# Fitting an antibody to a Mop domain-containing protein

This site posed a problem of mixed chemistry. Its strands, helices and loops placed acidic and basic side chains among small hydrophobic ones, so a binder had to cover nonpolar surface without leaving nearby charges unsatisfied. The target was a Mop domain-containing protein from an unclassified Hydrogenophaga, and the binder was an antibody Fv.

Target sequence: MVWVQLRTPGGASLTASVTRESADLLGLAPGLEVLALCKATAVTVLSAARVATAVKGDAAAQRCSLEGRVERVAKGADRDEVVLALEVGGHWVGFAPHPSTARVGSRAVATMPYAAFVVGLVG

Starting Fv: VH: EVQLVESGGGLVQPGRSLTLSCGASGFTFSDKAMHWVRQAPGKGLEWVSGINDDGSDTGYADSVKGRFIISRDNAKNSLYLHMRSLTAEDTALYYCAKKEGFLISFFSAVDYWGQGTLVTVSS VL: QSVLTQPPSVSAAPGQKVAISCSGSTSNIGSRHVSWYQQFPGTAPKLLLYDNFNRPSGIPDRFSGSKSGTSATLGITGLQTGDEAVYFCSTWDDSLDVGLFGGGTKLTVL

Predicted structure:
């Protein structure tokens, strides 16, 4: 596995885990413009009040984290779908597990494993 | 345009107390985590304390834990460091520093620093 | 001693390149993003790099950063006499629950 460090147009830093074969086939190199896709179901949204405990005890070693504010919440059966307005700009979608305190305007962190990204070429 | 102005430093005797202040302008203070970082004369930088955007989470270096209290007043755009039981090892230039984002534990982008206020603890 | 270990000093001639190392552990560099600060005598530190390799606006691309395992590296190419400063690495430590700075590296351009 190869770790690819990415910067979004908004300035967020992300890391994707890809296979060596994929990196070779795509010609991944510094400065290359790419698309990075992440399924919303792989993104966990945690409230700011809970993040210090969860990140310390969970998978801090190989996860990305993005700070934001809750912009929309759609209630679900076992998880709520949450749209974050990111601190660095742009929007990110993930799921807050129940019990959830995610409310519009509250601070939250979206976290996802490096392996949740699929990297592809632009255009 | 971002300005951080520390004040409240001075000469104090060991065992005394002192409160440092930092006035902030040029950004939305209530959205950002803030930190105190100190530098003893001729020495390196030492992280002292941090506070998240609304003051609900704080952190302290072991060397100051139990003696120093960080606080903020978002209505006054002000950060404080209440220092008790001062020793000669607390002699340093104390910087107020702004982090991009609202959490203290994502300590990777302290993007603005004040000029510092000098605390000298001596008999 | 600092939890993050940097060489006390490095030197090279103008136009050359240097690398400044920062060694930590799995609880800090191994799990968290690294930032680098430049400090000239008598001034406050200035953010040089954040999130391992990102340059803030106004930092020229001859400053670069990388991270491998529990170590981070600041690279400076095309050295200028104006690059003489002390360089600090910084990150968060998840085990100690604190912010960390390295001991600093004094760069001399001769």
């Amino acid at each position: 596995m190869v770790w690819v460090q990415l910067r979004t147009p908004g300035g967020a830093s992300l890391t994707a885990s890809v296979t060596r074969e994929s990196a070779d086939l795509l010609g991944l190199a510094p400065g290359l413009e790419v698309l990075a896709l992440c399924k919303a179901t792989a993104v966990t949204v945690l409230s700011a009040a809970r993040v210090a405990t969860a990140v310390k005890g969970d998978a801090a070693a190989q996860r990305c984290s993005l700070e934001g504010r809750v912009e929309r919440v759609a209630k679900g059966a076992d998880r709520d779908e949450v749209v974050l307005a990111l601190e660095v700009g742009g929007h990110w979608v993930g799921f807050a597990p129940h019990p959830s305190t995610a409310r519009v305007g509250s601070r939250a962190v979206a976290t996802m494993p490096y392996a949740a990204f699929v990297v592809g070429l632009v255009g | 345009e971002v300005q951080l102005v520390e004040s409240g430093g001075g000469l104090v005797q060991p065992g005394r107390s002192l409160t440092l202040s930092c006035g902030a302008s040029g950004f939305t203070f209530s959205d950002k985590a803030m930190h105190w970082v100190r530098q003893a004369p001729g020495k390196g930088l030492e992280w002292v304390s941090g506070i998240n955007d609304d003051g609900s989470d704080t952190g302290y270096a072991d060397s100051v834990k139990g003696r120093f209290i960080i606080s903020r007043d978002n209505a006054k755009n002000s950060l404080y460091l209440h220092m008790r039981s001062l020793t000669a090892e607390d002699t340093a230039l104390y910087y107020c520093a702004k982090k991009e984002g609202f959490l203290i534990s994502f300590f990777s982008a302290v993007d603005y620093w004040g000029q510092g206020t000098l605390v000298t603890v001596s008999s | 001693q600092s939890v993050l270990t940097q060489p006390p000093s490095v030197s090279a001639a103008p136009g050359q390149k240097v690398a400044i190392s920062c060694s930590g552990s799995t609880s800090n560099i191994g799990s968290r993003h690294v930032s680098w600060y430049q400090q000239f005598p008598g001034t406050a530190p200035k953010l040089l790099l954040y999130d391992n390799f990102n340059r803030p606006s106004g930092i020229p691309d001859r400053f670069s950063g990388s991270k491998s395992g529990t170590s981070a590296t600041l690279g400076i190419t095309g050295l200028q006499t104006g690059d003489e400063a002390v360089y600090f690495c910084s990150t968060w430590d998840d085990s100690l629950d604190v912010g960390l700075f390295g001991g600093g590296t004094k760069l001399t351009v001769l």

All structures and outcomes here were computed, and none was measured. Each variant was compared with the template, the best design up to that point. Binder residues are marked VH or VL and numbered sequentially along each chain; unmarked residues belong to the target.

## 1. VH G101→A

With VH G101→A in place, the binder was predicted to fall far below the template. This CDR-H3 glycine had only grazed E67 and E87, yet the alanine variant had no reliable pose. The loop may have needed glycine's backbone freedom or lacked room for a methyl group.

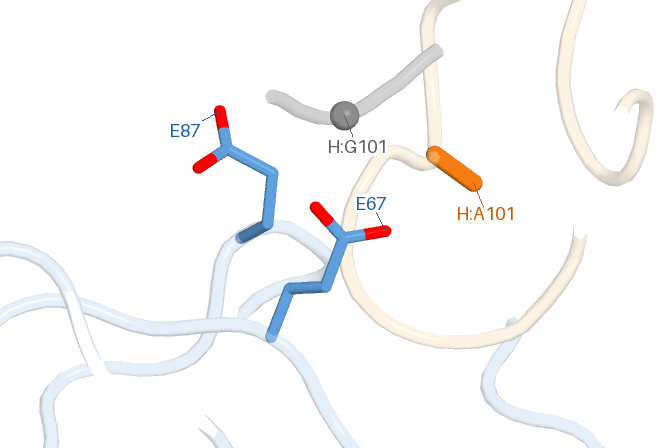
VH G101→A laid onto the template's pose near E67 and E87, with the old side chain gray, the new one orange and target residues blue. The close-ups each come from a single predicted structure, whose polar contacts are dashed; some don't hold up in repeat predictions, and the text doesn't count them.

## 2. VH D31→E

VH D31→E probably tightened binding, by the prediction, and this variant became the template. In CDR-H1, aspartate had formed a salt bridge with R69, which the longer glutamate hardly reached. VL F53 gained packing on R7, while VL Y50 lost its hydrogen bond there and VH F106 left V109. These contacts did not explain the gain.

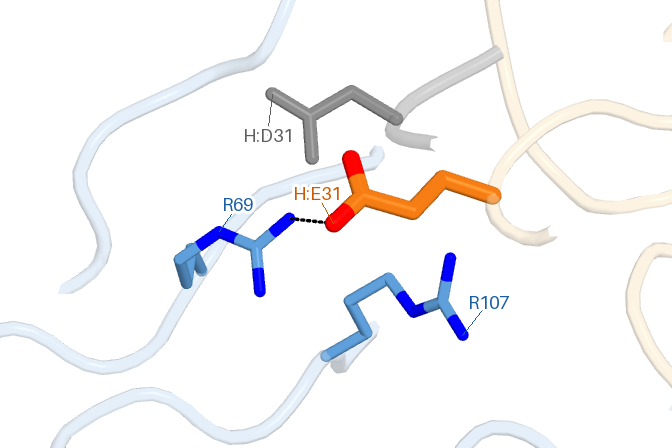
VH D31→E with R69 and R107.

## 3. VH E31→I/F106→L

For VH E31→I/F106→L, predicted affinity was severely compromised. The glutamate had only brushed R69, while the CDR-H3 phenylalanine had packed against S65 and E67. No dependable pose emerged, and neither change could be blamed individually.

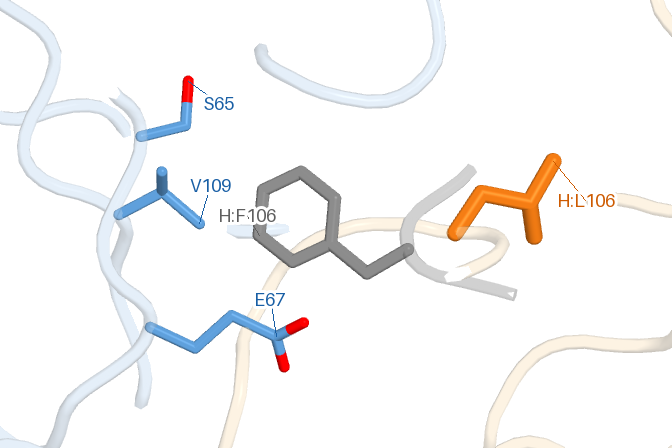
VH F106→L laid onto the template's pose near S65, E67 and V109.

## 4. VL G30→L/D94→V

After VL G30→L/D94→V, the modelled interface was plausibly more stable, and both changes were carried forward. In CDR-L1, glycine had made no steady contact, but leucine packed on W3, Q62 and Y114 and hydrogen-bonded to Y114 through its backbone. In CDR-L3, aspartate had skimmed V55, whereas valine packed on A60 and A61 and formed a backbone-to-backbone hydrogen bond with G57.

Both nonpolar side chains seemed well matched to these uncharged surfaces, though their shares of the gain were not separated. VL S31 and VL R32 also gained hydrogen bonds to the target backbone, and VH D57 paired with K56, while CDR-L2 lost some packing.

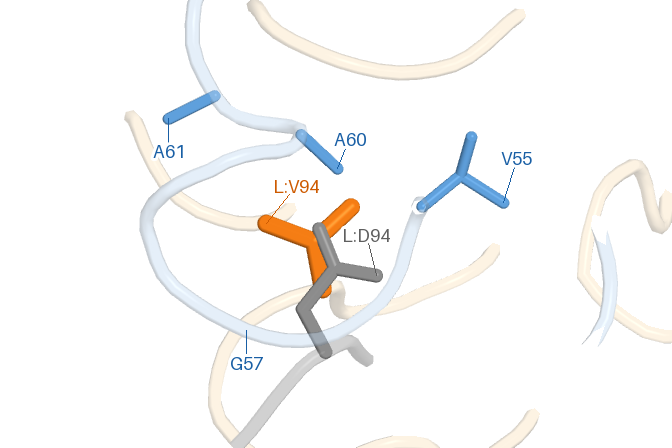
VL D94→V with V55, G57, A60 and A61.

## 5. VH K99→R/VL H33→D

With VH K99→R/VL H33→D, the binder was predicted to underperform the template. Arginine kept lysine's salt bridge to E67, but aspartate lost histidine's packing on S13 and its hydrogen bond to that residue's backbone. The pose shifted, taking VH F102 off A108 and V109 and bringing VH E31 near the like charge of E87. Either change might have been responsible.

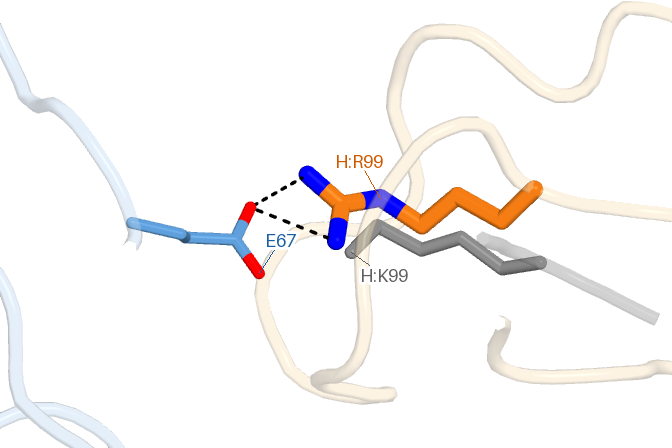
VH K99→R with E67.

## 6. VH F102→I/VL L30→R

VH F102→I/VL L30→R probably weakened binding greatly, as the model found no trustworthy pose. The CDR-H3 phenylalanine had spread across A48, E67, R107, A108 and V109, and the leucine had lain against W3, Q62 and Y114. Trading a flat ring for a branched chain, or a nonpolar side chain for a charged one, could each have spoiled that packing.

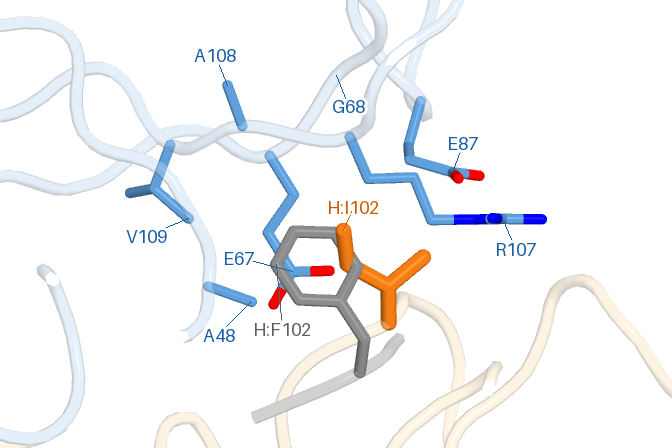
VH F102→I with A48, E67, R107, A108 and V109.

## 7. VL H33→D

Predicted affinity for VL H33→D alone was essentially unaltered, and the template stayed. Aspartate gave up histidine's packing but still hydrogen-bonded to S13, and VL N52 gained a bond there as VL D51 lost one. This tolerance suggested that the loss in variant 5 came from VH K99→R or from the combination.

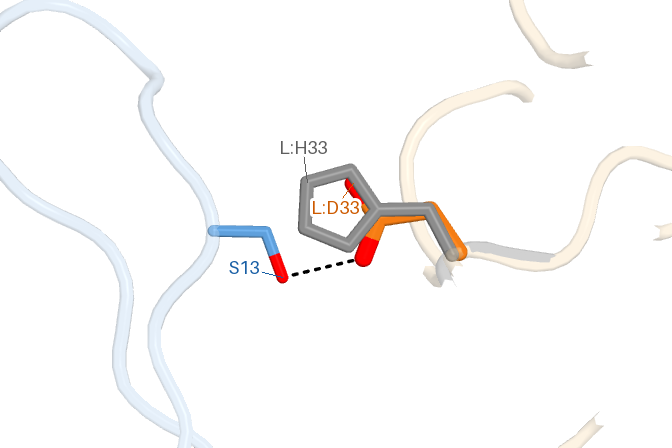
VL H33→D with S13.

## 8. VH F106→R

After VH F106→R, the predicted interface was far less stable. Phenylalanine had rested on S65, E67 and V109, and arginine yielded no credible pose. Although an acid lay nearby, this spot seemed to favor nonpolar packing over an added positive charge.

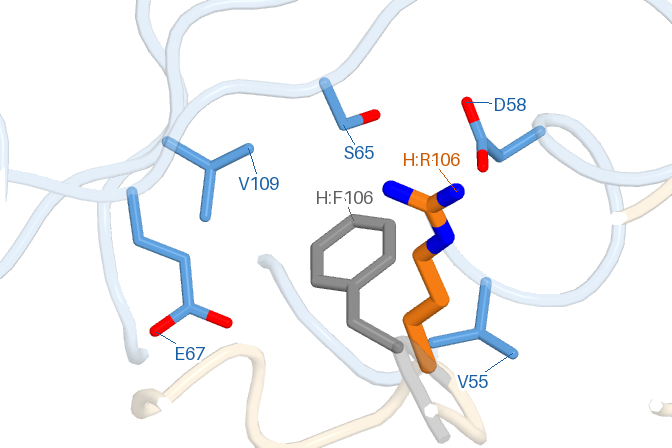
VH F106→R with V55, D58, S65, E67 and V109.

## 9. VH S105→Y/F106→L

With VH S105→Y/F106→L in place, the binder was predicted to outperform the template, and it took over that role. Serine had scarcely reached V55, whereas tyrosine packed on V55 and K56, offering a broad ring to their aliphatic carbons. Leucine kept phenylalanine's contacts with S65 and E67 but not V109, and VH F102 left A108.

The new packing was a plausible source of the gain, although neither change was tried alone. Leucine was evidently acceptable in this setting, unlike the combination in variant 3.

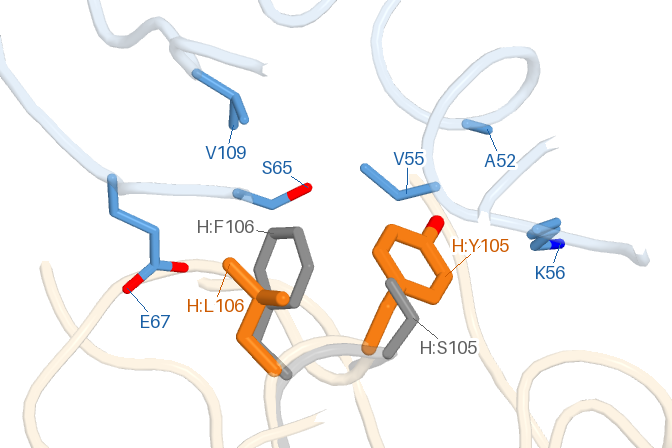
VH S105→Y/F106→L with V55, K56, S65, E67 and V109.

## 10. VL F53→D

VL F53→D probably left the modelled binding about as tight, and it was not kept. In CDR-L2, phenylalanine's packing on Q5, L6 and R7 gave way to a salt bridge with R7. VH F102 regained A108, and VH Y105 hydrogen-bonded to K56. The gains apparently just offset the lost ring contacts.

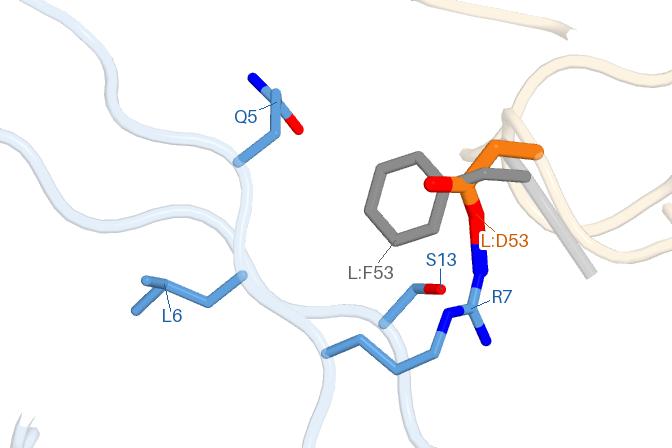
VL F53→D with Q5, L6, R7 and S13.

## 11. VH A109→R/VL F53→D

For VH A109→R/VL F53→D, predicted affinity was again about unaltered, so the template remained. Neither alanine nor arginine at this CDR-H3 position touched the target steadily, and the aspartate again paired with R7. VH D57 and VL D97 lost their salt bridges to K56 while CDR-H3 gained packing, suggesting that those bridges were replaceable.

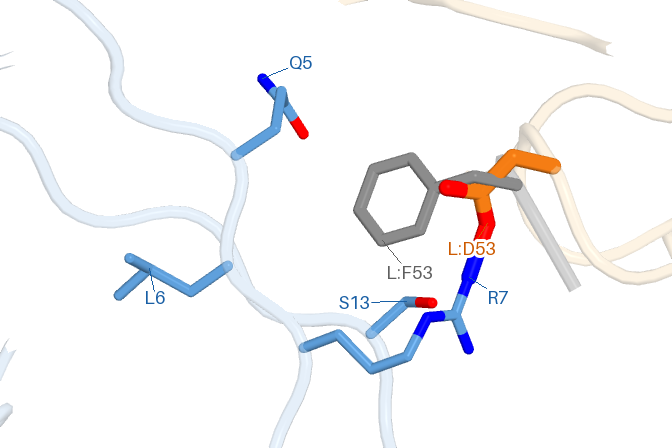
VL F53→D in this paired variant, with Q5, L6, R7 and S13.

## 12. VH F102→R

After VH F102→R, the modelled interface was plausibly less stable. Phenylalanine had packed on E67, E87 and R107. Arginine kept the backbone hydrogen bond to E67 and gained a salt bridge with E87, but pressed its positive charge against R107. VH D53 lost packing on R107, and VH L103 lost its backbone bond to E67. A neutral ring seemed the better fit between opposite charges.

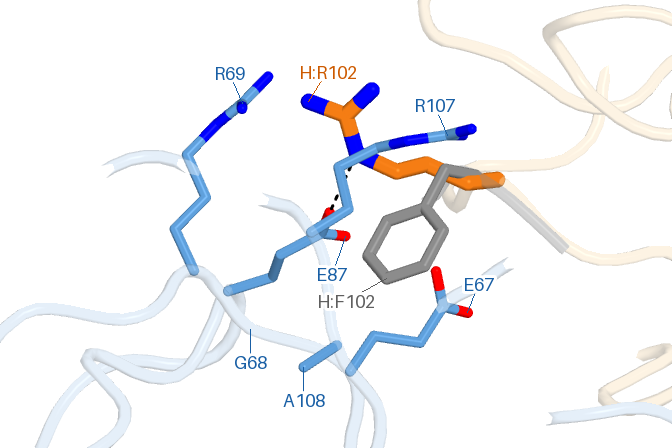
VH F102→R with E67, E87 and R107.

## 13. VH D54→H/L106→P

With VH D54→H/L106→P, the binder was predicted to trail the template badly, with no convincing pose. The CDR-H2 aspartate had formed a salt bridge with R107, and the leucine had packed on S65 and E67. Histidine removed the negative charge, while proline may have distorted CDR-H3; their effects could not be separated.

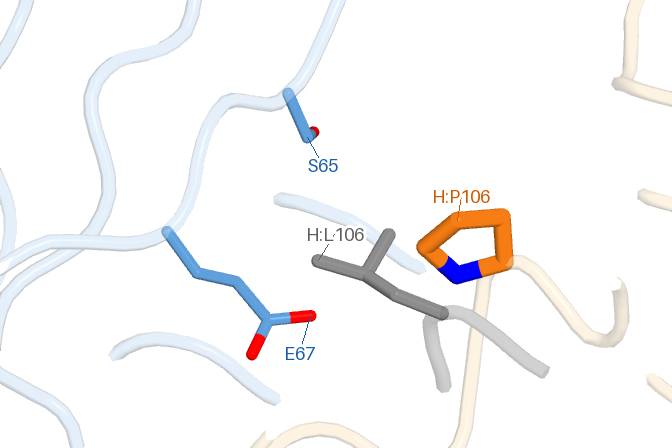
VH L106→P with S65 and E67.

## 14. VH L106→Q

VH L106→Q probably loosened binding, according to the prediction. Glutamine packed on V55 and E67 instead of S65 and E67, and the pose shifted. CDR-H1 gained contacts with R69 and E87, but VL L30 came off W3 and Q62. As with arginine in variant 8, a polar side chain seemed ill suited here.

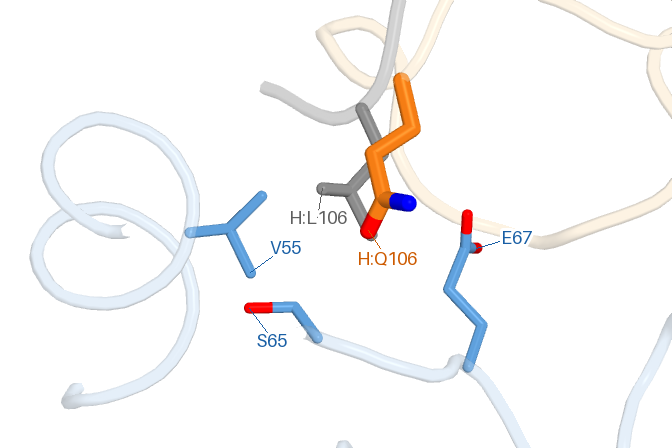
VH L106→Q with V55, S65 and E67.

## 15. VL L30→G

Predicted affinity for VL L30→G was heavily compromised. Restoring glycine reduced the contacts with W3, Q62 and Y114 to a faint touch on W3. VL S31 and VL H33 also lost their hydrogen bonds to the target backbone. This single reversal isolated the leucine's value and suggested that it steadied the whole CDR-L1 loop.

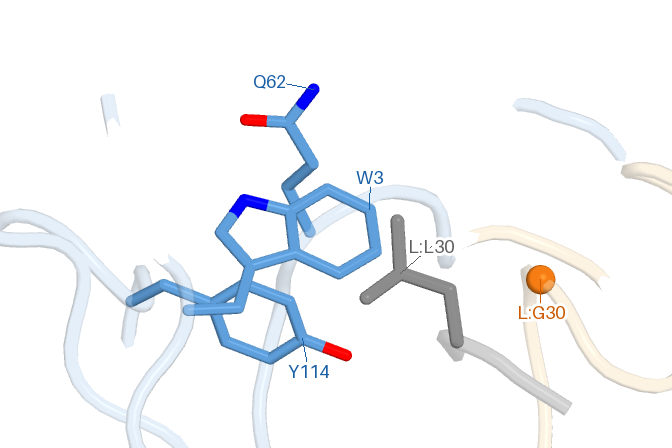
VL L30→G with W3, Q62 and Y114.

## 16. VL L30→F/N54→Y

After VL L30→F/N54→Y, the computed interface was much less stable. Phenylalanine retained only W3 among leucine's partners. In CDR-L2, tyrosine exchanged asparagine's hydrogen bonds to R7 and the G11 backbone for bonds to the L6 and R7 backbone, plus packing on R7. VL S31 and VL H33 lost the same bonds as in variant 15, hinting that the ring fitted poorly in leucine's place, though tyrosine may have contributed.

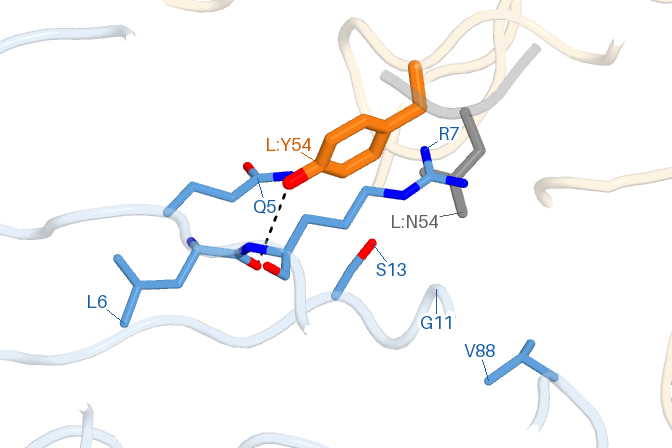
VL N54→Y with Q5, L6, R7 and G11.

## 17. VH D54→N/VL R32→I

With VH D54→N/VL R32→I, the binder was predicted to do far worse than the template. Neutral asparagine lost the salt bridge to R107, and isoleucine could not replace arginine's hydrogen bond to the V55 backbone. Neither made steady contact, and CDR-L1 lost its hold on Q62. Either missing polar interaction could have mattered.

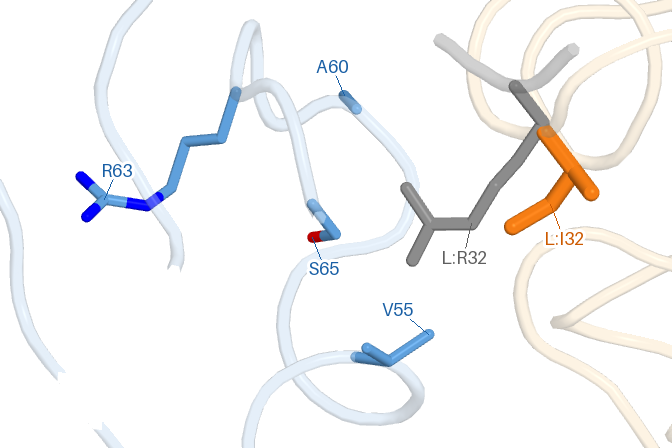
VL R32→I with V55, A60, R63 and S65.

## What the target wants

The best design was variant 9, which carried VH D31→E/S105→Y/F106→L and VL G30→L/D94→V. It was predicted to be far better than the starting Fv, with a confidently modelled interface.

Final Fv: VH: EVQLVESGGGLVQPGRSLTLSCGASGFTFSEKAMHWVRQAPGKGLEWVSGINDDGSDTGYADSVKGRFIISRDNAKNSLYLHMRSLTAEDTALYYCAKKEGFLIYLFSAVDYWGQGTLVTVSS VL: QSVLTQPPSVSAAPGQKVAISCSGSTSNILSRHVSWYQQFPGTAPKLLLYDNFNRPSGIPDRFSGSKSGTSATLGITGLQTGDEAVYFCSTWDVSLDVGLFGGGTKLTVL

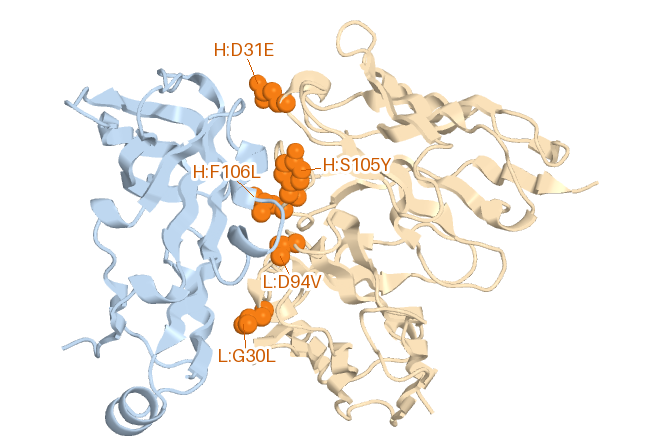
The final complex, with the target pale blue, the binder pale orange and side chains that differ from the start as orange spheres.

The predictions favored two main areas of packing. In CDR-H3, VH F102 supplied a neutral ring among E67, E87 and R107, backbone bonds from it and VH L103 held E67, VH Y105 covered V55 and K56, and VH L106 offered a nonpolar side chain to S65 and E67. On the light chain, VL L30 fitted against W3, Q62 and Y114, with VL V94 beside A60 and A61.

Around these, the predictions favored keeping acids at VH 53 and 54 for R107, lysine at VH 99 for E67, and a hydrogen-bond donor at VL 32, although that evidence came from contacts and paired changes. VL 33 and VL 53 tolerated aspartate. The predictions argued against replacing VH G101 with even alanine, putting arginine at VH 102, making VH 106 polar or charged, or giving up the leucine at VL 30.